# Side-chain swaps in a minibinder for a nematode protein

The target is the T20D4.11-like domain-containing protein from Caenorhabditis briggsae.

Target sequence: MRKINTTCTDFLKCATKFKCGRTRKDVEEINKAVTLCDFHAFHLSPGWLDCVEKLDTTCVREWDPFPDLEGTEEENTVKQKEACRNFFGKDNCMEKEMLDMCSLDLWEDIRKHYLATNKVIKACDFD

Starting minibinder: MLTERQRNLFRLFIAVAQALRDIRDSLSERNPGDIGDPDVPEFFAALERYMDETMERADELLR

Backbone model:
Amino acid sequence: MRKINTTCTDFLKCATKFKCGRTRKDVEEINKAVTLCDFHAFHLSPGWLDCVEKLDTTCVREWDPFPDLEGTEEENTVKQKEACRNFFGKDNCMEKEMLDMCSLDLWEDIRKHYLATNKVIKACDFD
Amino acid sequence: MLTERQRNLFRLFIAVAQALRDIRDSLSERNPGDIGDPDVPEFFAALERYMDETMERADELLR
């Protein structure tokens, strides 16, 4: 985990320089990679790590918003549909538990990072 | 539950690595590395290291 944070930080520096003079379409693609780097950095943050250690429930254990899609196309479609229905856990349980056990600020950070990453990956269509 | 957290991190890292690969391919197609701009090869080298580390960490979580 420590190495990935350093690699991500080094990438962010290069991404900033690379954006200069690029087309709008290229800047959008670079920003997708920046979003993914920020997503990884968030999962190394003390706030996330402290919160997730408090959560010892079926909700957290079953929370799988980006599942493995290694089956047939039909199987993957079913998996993806279910993951999108339960993107923040069954019955939105991740929100409820994080507000209860952690904080509103952390829940909003988690929601922001996961929704931004979803847009990059194009896993779920919430619009 | 350290084991379930590790599995969730593995799935996240795999999804991220796949998305990063698509982004690299898209940018590489439109920004060939031999145009005299040193930021181009530096950027792709940094992106490759990040992609490699992401996959390496995912593999470690399976052990």

All the structures and effects on binding here are computed predictions, not measurements.

1. We begin with three swaps in the binder: Ile23 to Asn, Phe43 to Val and Tyr50 to Asn. Computed binding goes down sharply. Originally, Ile23 lies against target Glu29, Lys32 and Ala33, Phe43 sits among target Phe11, Ala15, Phe18 and Ile30, and Tyr50 hydrogen-bonds to the target's backbone and His40. The variant cannot be placed reliably. Losing so much nonpolar surface is a likely cause, though we cannot blame any one swap.

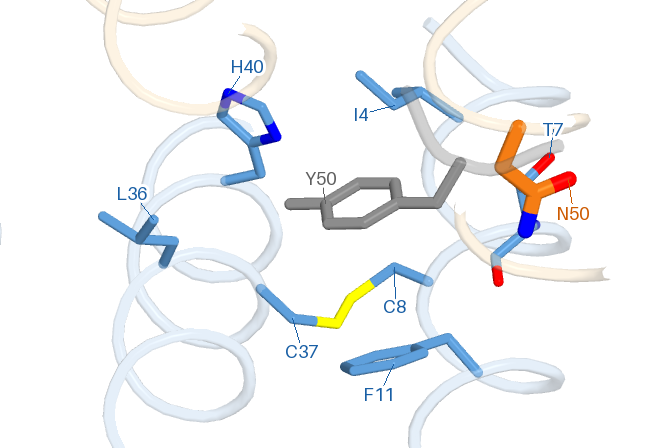
Tyr50 to Asn, overlaid on the earlier pose, with the old side chain gray, the new one orange and target residues, including Cys37 and His40, blue. The close-ups each come from a single predicted structure, whose polar contacts are dashed; the text goes by what most predictions agree on, which may be fewer bonds.

2. Back at the starting design, we change Met1 to Lys, Leu27 to Arg and Asn31 to Glu. The predicted effect is strongly negative, again with no dependable pose. Binder Met1 has no lasting contact, but Leu27 touches target Asp26, Glu29 and Ile30, and Asn31 hydrogen-bonds to target Arg22 and Asp26. Arginine may fit poorly in leucine's place, and glutamate may be repelled by Asp26.

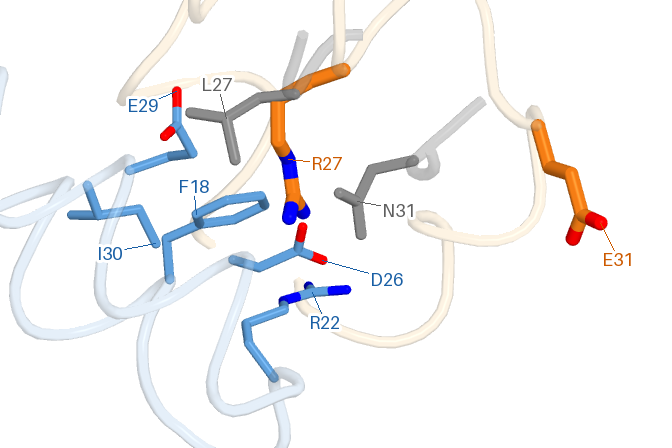
Leu27 to Arg and Asn31 to Glu, overlaid on the earlier pose beside target Arg22, Asp26 and Ile30.

3. This trial takes binder Ser26 to Thr, which is predicted to be tolerated. Serine only grazes target Glu29, while threonine, with its extra methyl group, rests against it. That added contact seems to be worth little, and we keep the starting design.

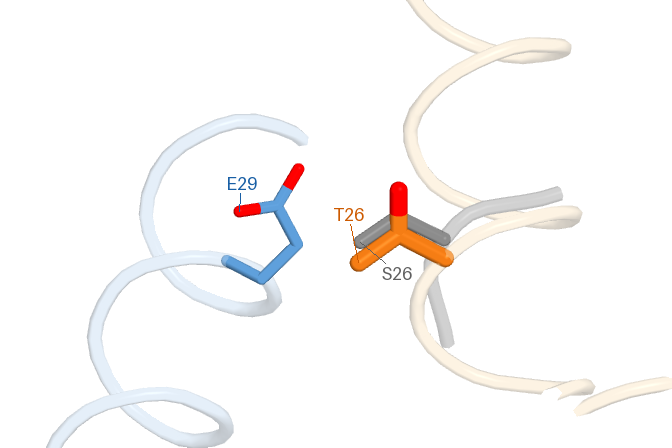
Ser26 to Thr, beside target Glu29.

4. Now take Val16 to Leu together with Arg30 to Glu. Computed binding stays about level. Binder position 16 keeps its contact with target Leu36 and trades His40 for Phe39. At position 30, a salt bridge to target Asp26 gives way to a pairing of like charges, but the unfavorable closeness to target Lys25 goes too. These changes may offset one another, and neither swap is kept.

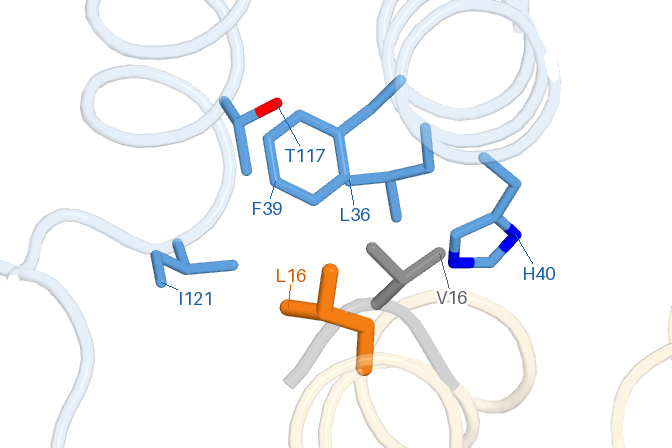
Val16 to Leu, with target Leu36, Phe39 and His40.

5. Next come Arg11 to Asn, Ser26 to Ile and Asn31 to His. The predicted effect is neutral. Binder Asn11 replaces a salt bridge to target Asp64 with a hydrogen bond, and Ile26 leans on target Glu29. His31 still hydrogen-bonds to target Asp26 but gives up Arg22 and Phe18. The starting sequence remains the best design so far.

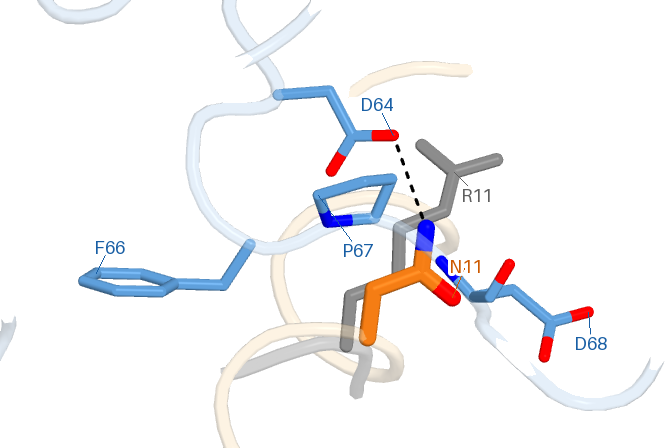
Arg11 to Asn, near target Asp64, Pro67 and Asp68.

6. What about Leu12 to Ile with Phe43 to His? The pair is predicted to impair binding severely, and no trustworthy pose emerges. Binder Leu12 normally meets target Phe39, His43 and Phe66, where isoleucine's different branching might fit less well. Histidine puts a smaller, polar ring into the greasy pocket around target Phe11 and Phe18. Either could be responsible, and we drop both.

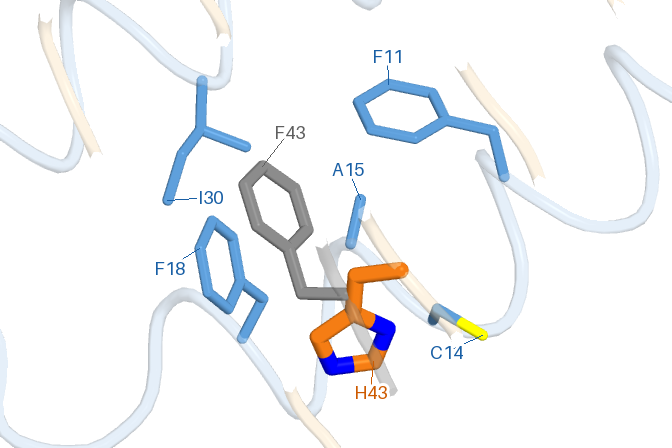
Phe43 to His, among target Phe11, Ala15, Phe18 and Ile30.

7. Here the only swap is Leu12 to Gln. Computed binding goes up. Glutamine keeps the contact with target Phe39, leaves His43 and Phe66, and reaches Tyr114. This patch mixes aromatic rings with polar groups, so a slender side chain with a neutral, polar tip plausibly suits it. The Gln12 variant becomes the best design so far.

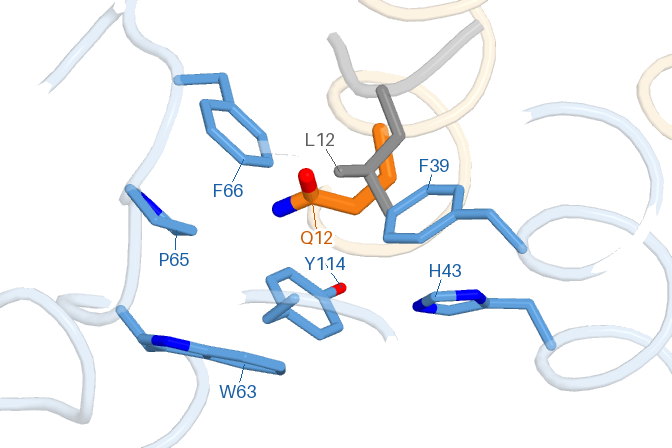
Leu12 to Gln, with target Phe39, His43, Phe66 and Tyr114.

8. On that background, we change binder Arg11 to Asn and Glu53 to Ala. The combination is predicted to be advantageous. Asn11 gives up the salt bridge to target Asp64 and settles against Pro67 and Asp68. Ala53 loses the salt bridge to target Lys3, yet still touches Lys3 and Thr7 and adds Ile4. Compact side chains may fit these spots better, although we cannot divide the credit, and Asn11 was also part of the neutral trial 5. Both swaps are carried forward.

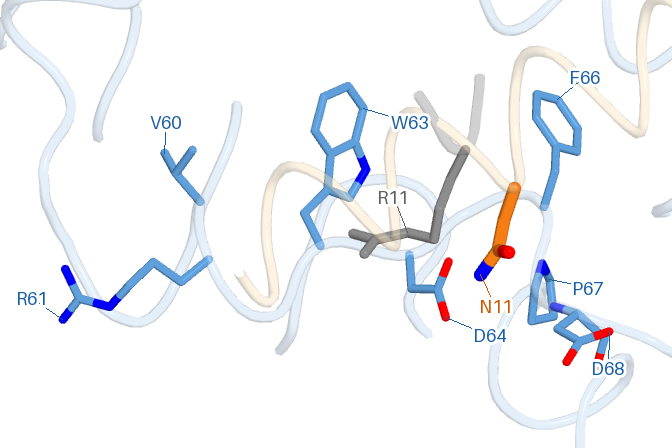
Arg11 to Asn, beside the target loop containing Asp64, Pro67 and Asp68.

9. This trial combines Glu4 to Arg, Val40 to Trp and Phe43 to Tyr. Computed binding falls a long way. Binder Arg4 only brushes target Arg61 and Glu62, and Trp40 touches target Phe18 as valine did. Tyr43 holds on to target Phe11 and Phe18 but loses Cys14, Ala15 and Ile30. That suggests the pocket accommodates a hydroxyl poorly, though the other swaps may contribute. We keep none of them.

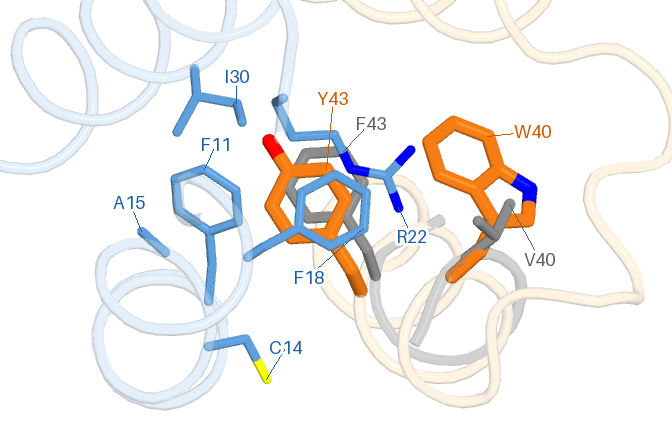
Phe43 to Tyr and Val40 to Trp, with target Phe11, Phe18 and Ile30.

10. Now we try Ile23 to Asp and Ala53 to Leu. Together they are predicted to be very damaging. Binder Asp23 loses isoleucine's contacts with target Lys32 and Ala33 and brings a negative charge up to Glu29. Leu53, although larger than alanine, retains only target Thr7. Charge repulsion and a poorer fit are both reasonable suspects, and the variant is set aside.

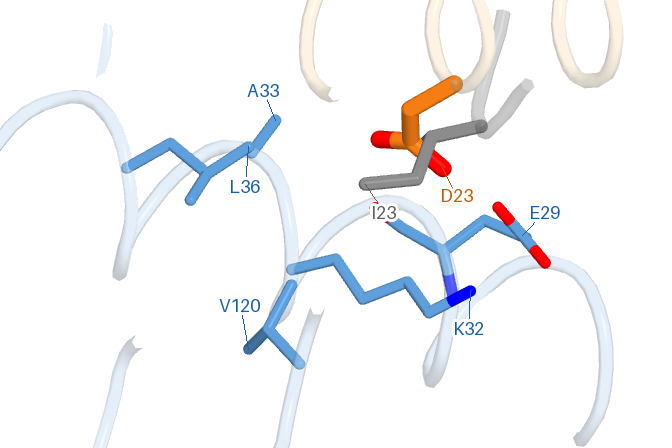
Ile23 to Asp, facing target Glu29, Lys32 and Ala33.

11. Binder Glu42 to Ala comes next. Predicted binding hardly moves. The salt bridge to target Lys17 disappears and the contact with target Cys14 becomes faint, so this charge pair apparently contributes little, as is common when water competes for the charges. The best design so far retains Glu42.

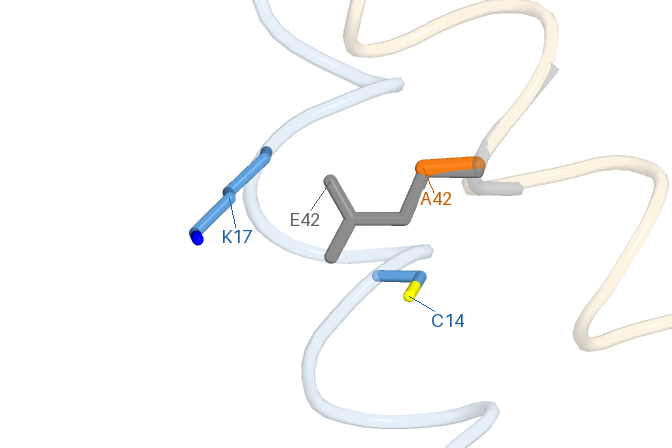
Glu42 to Ala, beside target Cys14 and Lys17.

12. Consider Asn8 to Thr, Val16 to Phe and Glu42 to Asn. The predicted effect is large and negative. Binder Thr8 keeps a hydrogen bond to the backbone of target Trp63 but loses the one to Arg61. Phe16 adds target His40 and Thr117 to its neighbors, while binder Gln12 loses its snug contact with target Pro65 and Tyr114. Asn42 drops the salt bridge that just looked dispensable, so suspicion falls more on the lost backbone bond or on crowding by phenylalanine. All three are discarded.

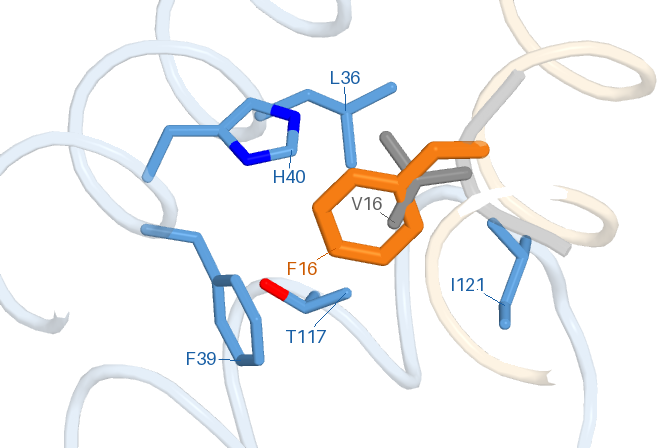
Val16 to Phe, with target Leu36, Phe39, His40 and Thr117.

13. We turn to binder Gln12 to Glu, on its own. It is predicted to impair binding greatly. The two side chains have nearly the same shape, and both touch target Phe66 and hydrogen-bond to Tyr114, so the contacts do not readily explain the drop. A likely reason is the cost of tucking a negative charge among aromatic rings, away from water. Gln12 stays.

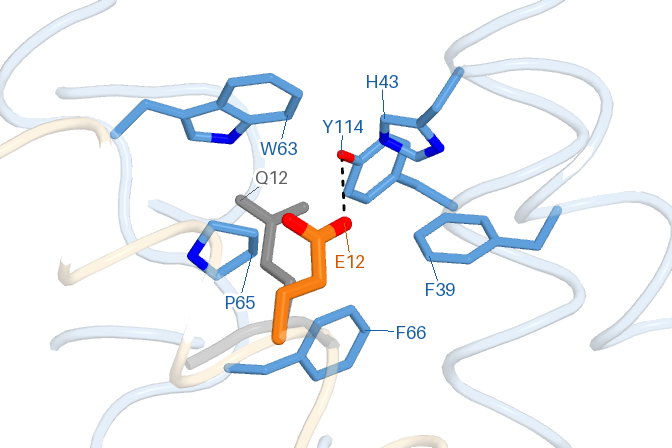
Gln12 to Glu, among target Phe39, Pro65, Phe66 and Tyr114.

14. The swap in this trial is Ile23 to Leu. Computed binding is essentially unchanged. Leucine covers the same target residues, Glu29, Lys32 and Ala33, which suggests that nonpolar bulk matters more here than exact branching. We continue with Ile23.

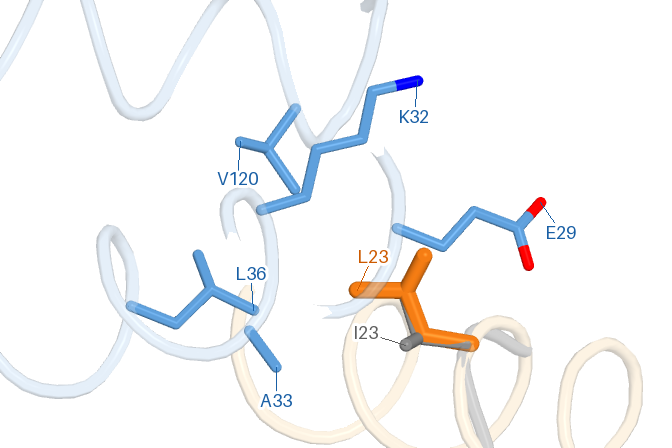
Ile23 to Leu, facing target Glu29, Lys32 and Ala33.

15. Now we change binder Tyr50 to His. Computed binding goes down steeply. In the best design so far, tyrosine lies against target Ile4, Cys8, Phe11 and Cys37 and hydrogen-bonds to the backbone of Ala33 and Cys37. Histidine bonds to target Thr7 and His40 instead, losing Ile4, Phe11 and the backbone bonds. It is probably too short to do tyrosine's job, and Tyr50 is retained.

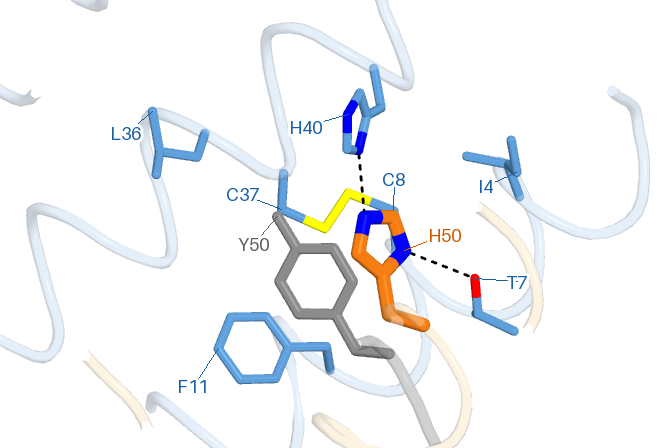
Tyr50 to His, with target Ile4, Thr7, Cys37 and His40.

16. Suppose we change Asn11 to Arg, Phe43 to Leu and Arg57 to Asp. This set is predicted to be highly damaging. Binder Arg11 regains its salt bridge to target Asp64, but binder Asn8 loses its hydrogen bonds to the target backbone. Leu43 touches the same residues as phenylalanine, though it may fill the pocket less fully, and Asp57 shifts from target Leu44 to Met1 and Ile4. The cause remains unresolved, and nothing is carried forward.

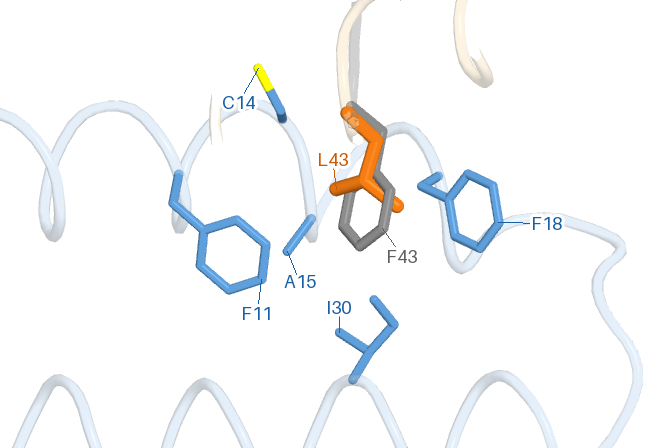
Phe43 to Leu, among target Phe11, Cys14, Ala15, Phe18 and Ile30.

17. Here we combine Glu4 to Ser, Arg5 to Lys and Phe13 to Leu. These swaps are predicted to improve binding. Binder Ser4 still touches target Arg61 without placing a negative charge near Glu62. Lys5 hydrogen-bonds to the backbone of target Val52, Glu53 and Leu55, whose carbonyl oxygens suit its positive tip. Leu13 makes only glancing contacts, where phenylalanine met target Phe39, His40 and His43, and binder Gln12 now hydrogen-bonds to that His43. Less repulsion and new hydrogen bonds could explain the gain, though no swap is tested alone. We keep all three.

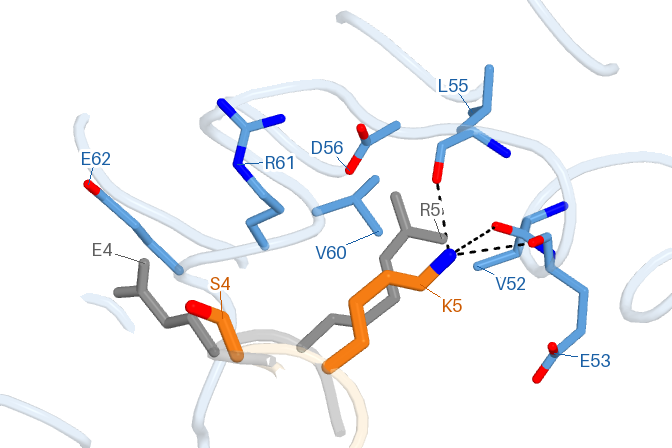
Arg5 to Lys and Glu4 to Ser, with target Val52, Glu53, Leu55, Arg61 and Glu62.

The design from trial 17 is the best overall, with computed binding far above that of the start. It carries Glu4 to Ser, Arg5 to Lys, Arg11 to Asn, Leu12 to Gln, Phe13 to Leu and Glu53 to Ala.

Final sequence: MLTSKQRNLFNQLIAVAQALRDIRDSLSERNPGDIGDPDVPEFFAALERYMDATMERADELLR

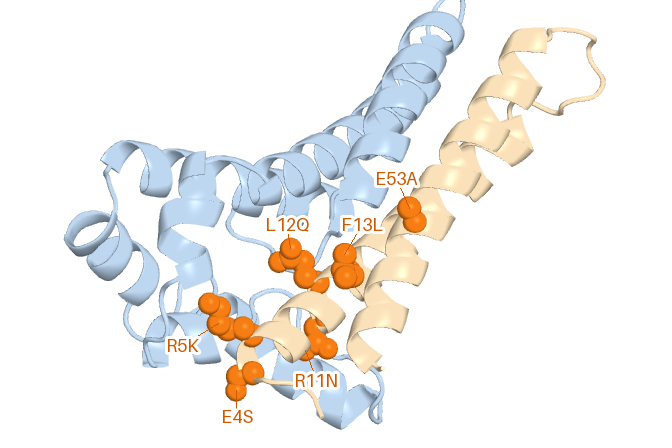
The whole final complex, with the target pale blue, the binder pale orange and side chains that differ from the start as orange spheres.

So what does this target want? On the binder's second helix, the predictions favor two aromatic anchors: Tyr50, which reaches the target backbone around Cys37, and Phe43, in the nonpolar pocket by target Phe11 and Phe18. The case for Phe43 is less direct, since it was only ever replaced alongside other swaps. On the first helix, they favor medium-sized nonpolar side chains at positions 16, 23 and 27, and neutral, polar glutamine at 12, beside target Tyr114.

Around that core, evidence from combined swaps favors Lys5 and Asn8 for bonding to the target backbone, and compact, uncharged residues at binder positions 4, 11 and 53. Salt bridges, at least at positions 11, 42 and 53, appear expendable. The predictions argue against a negative charge at 12 or histidine at 50 and, more tentatively, against a smaller or more polar residue at 43, a bulky ring at 16, or acidic side chains at 4 and 23, next to target Glu62 and Glu29.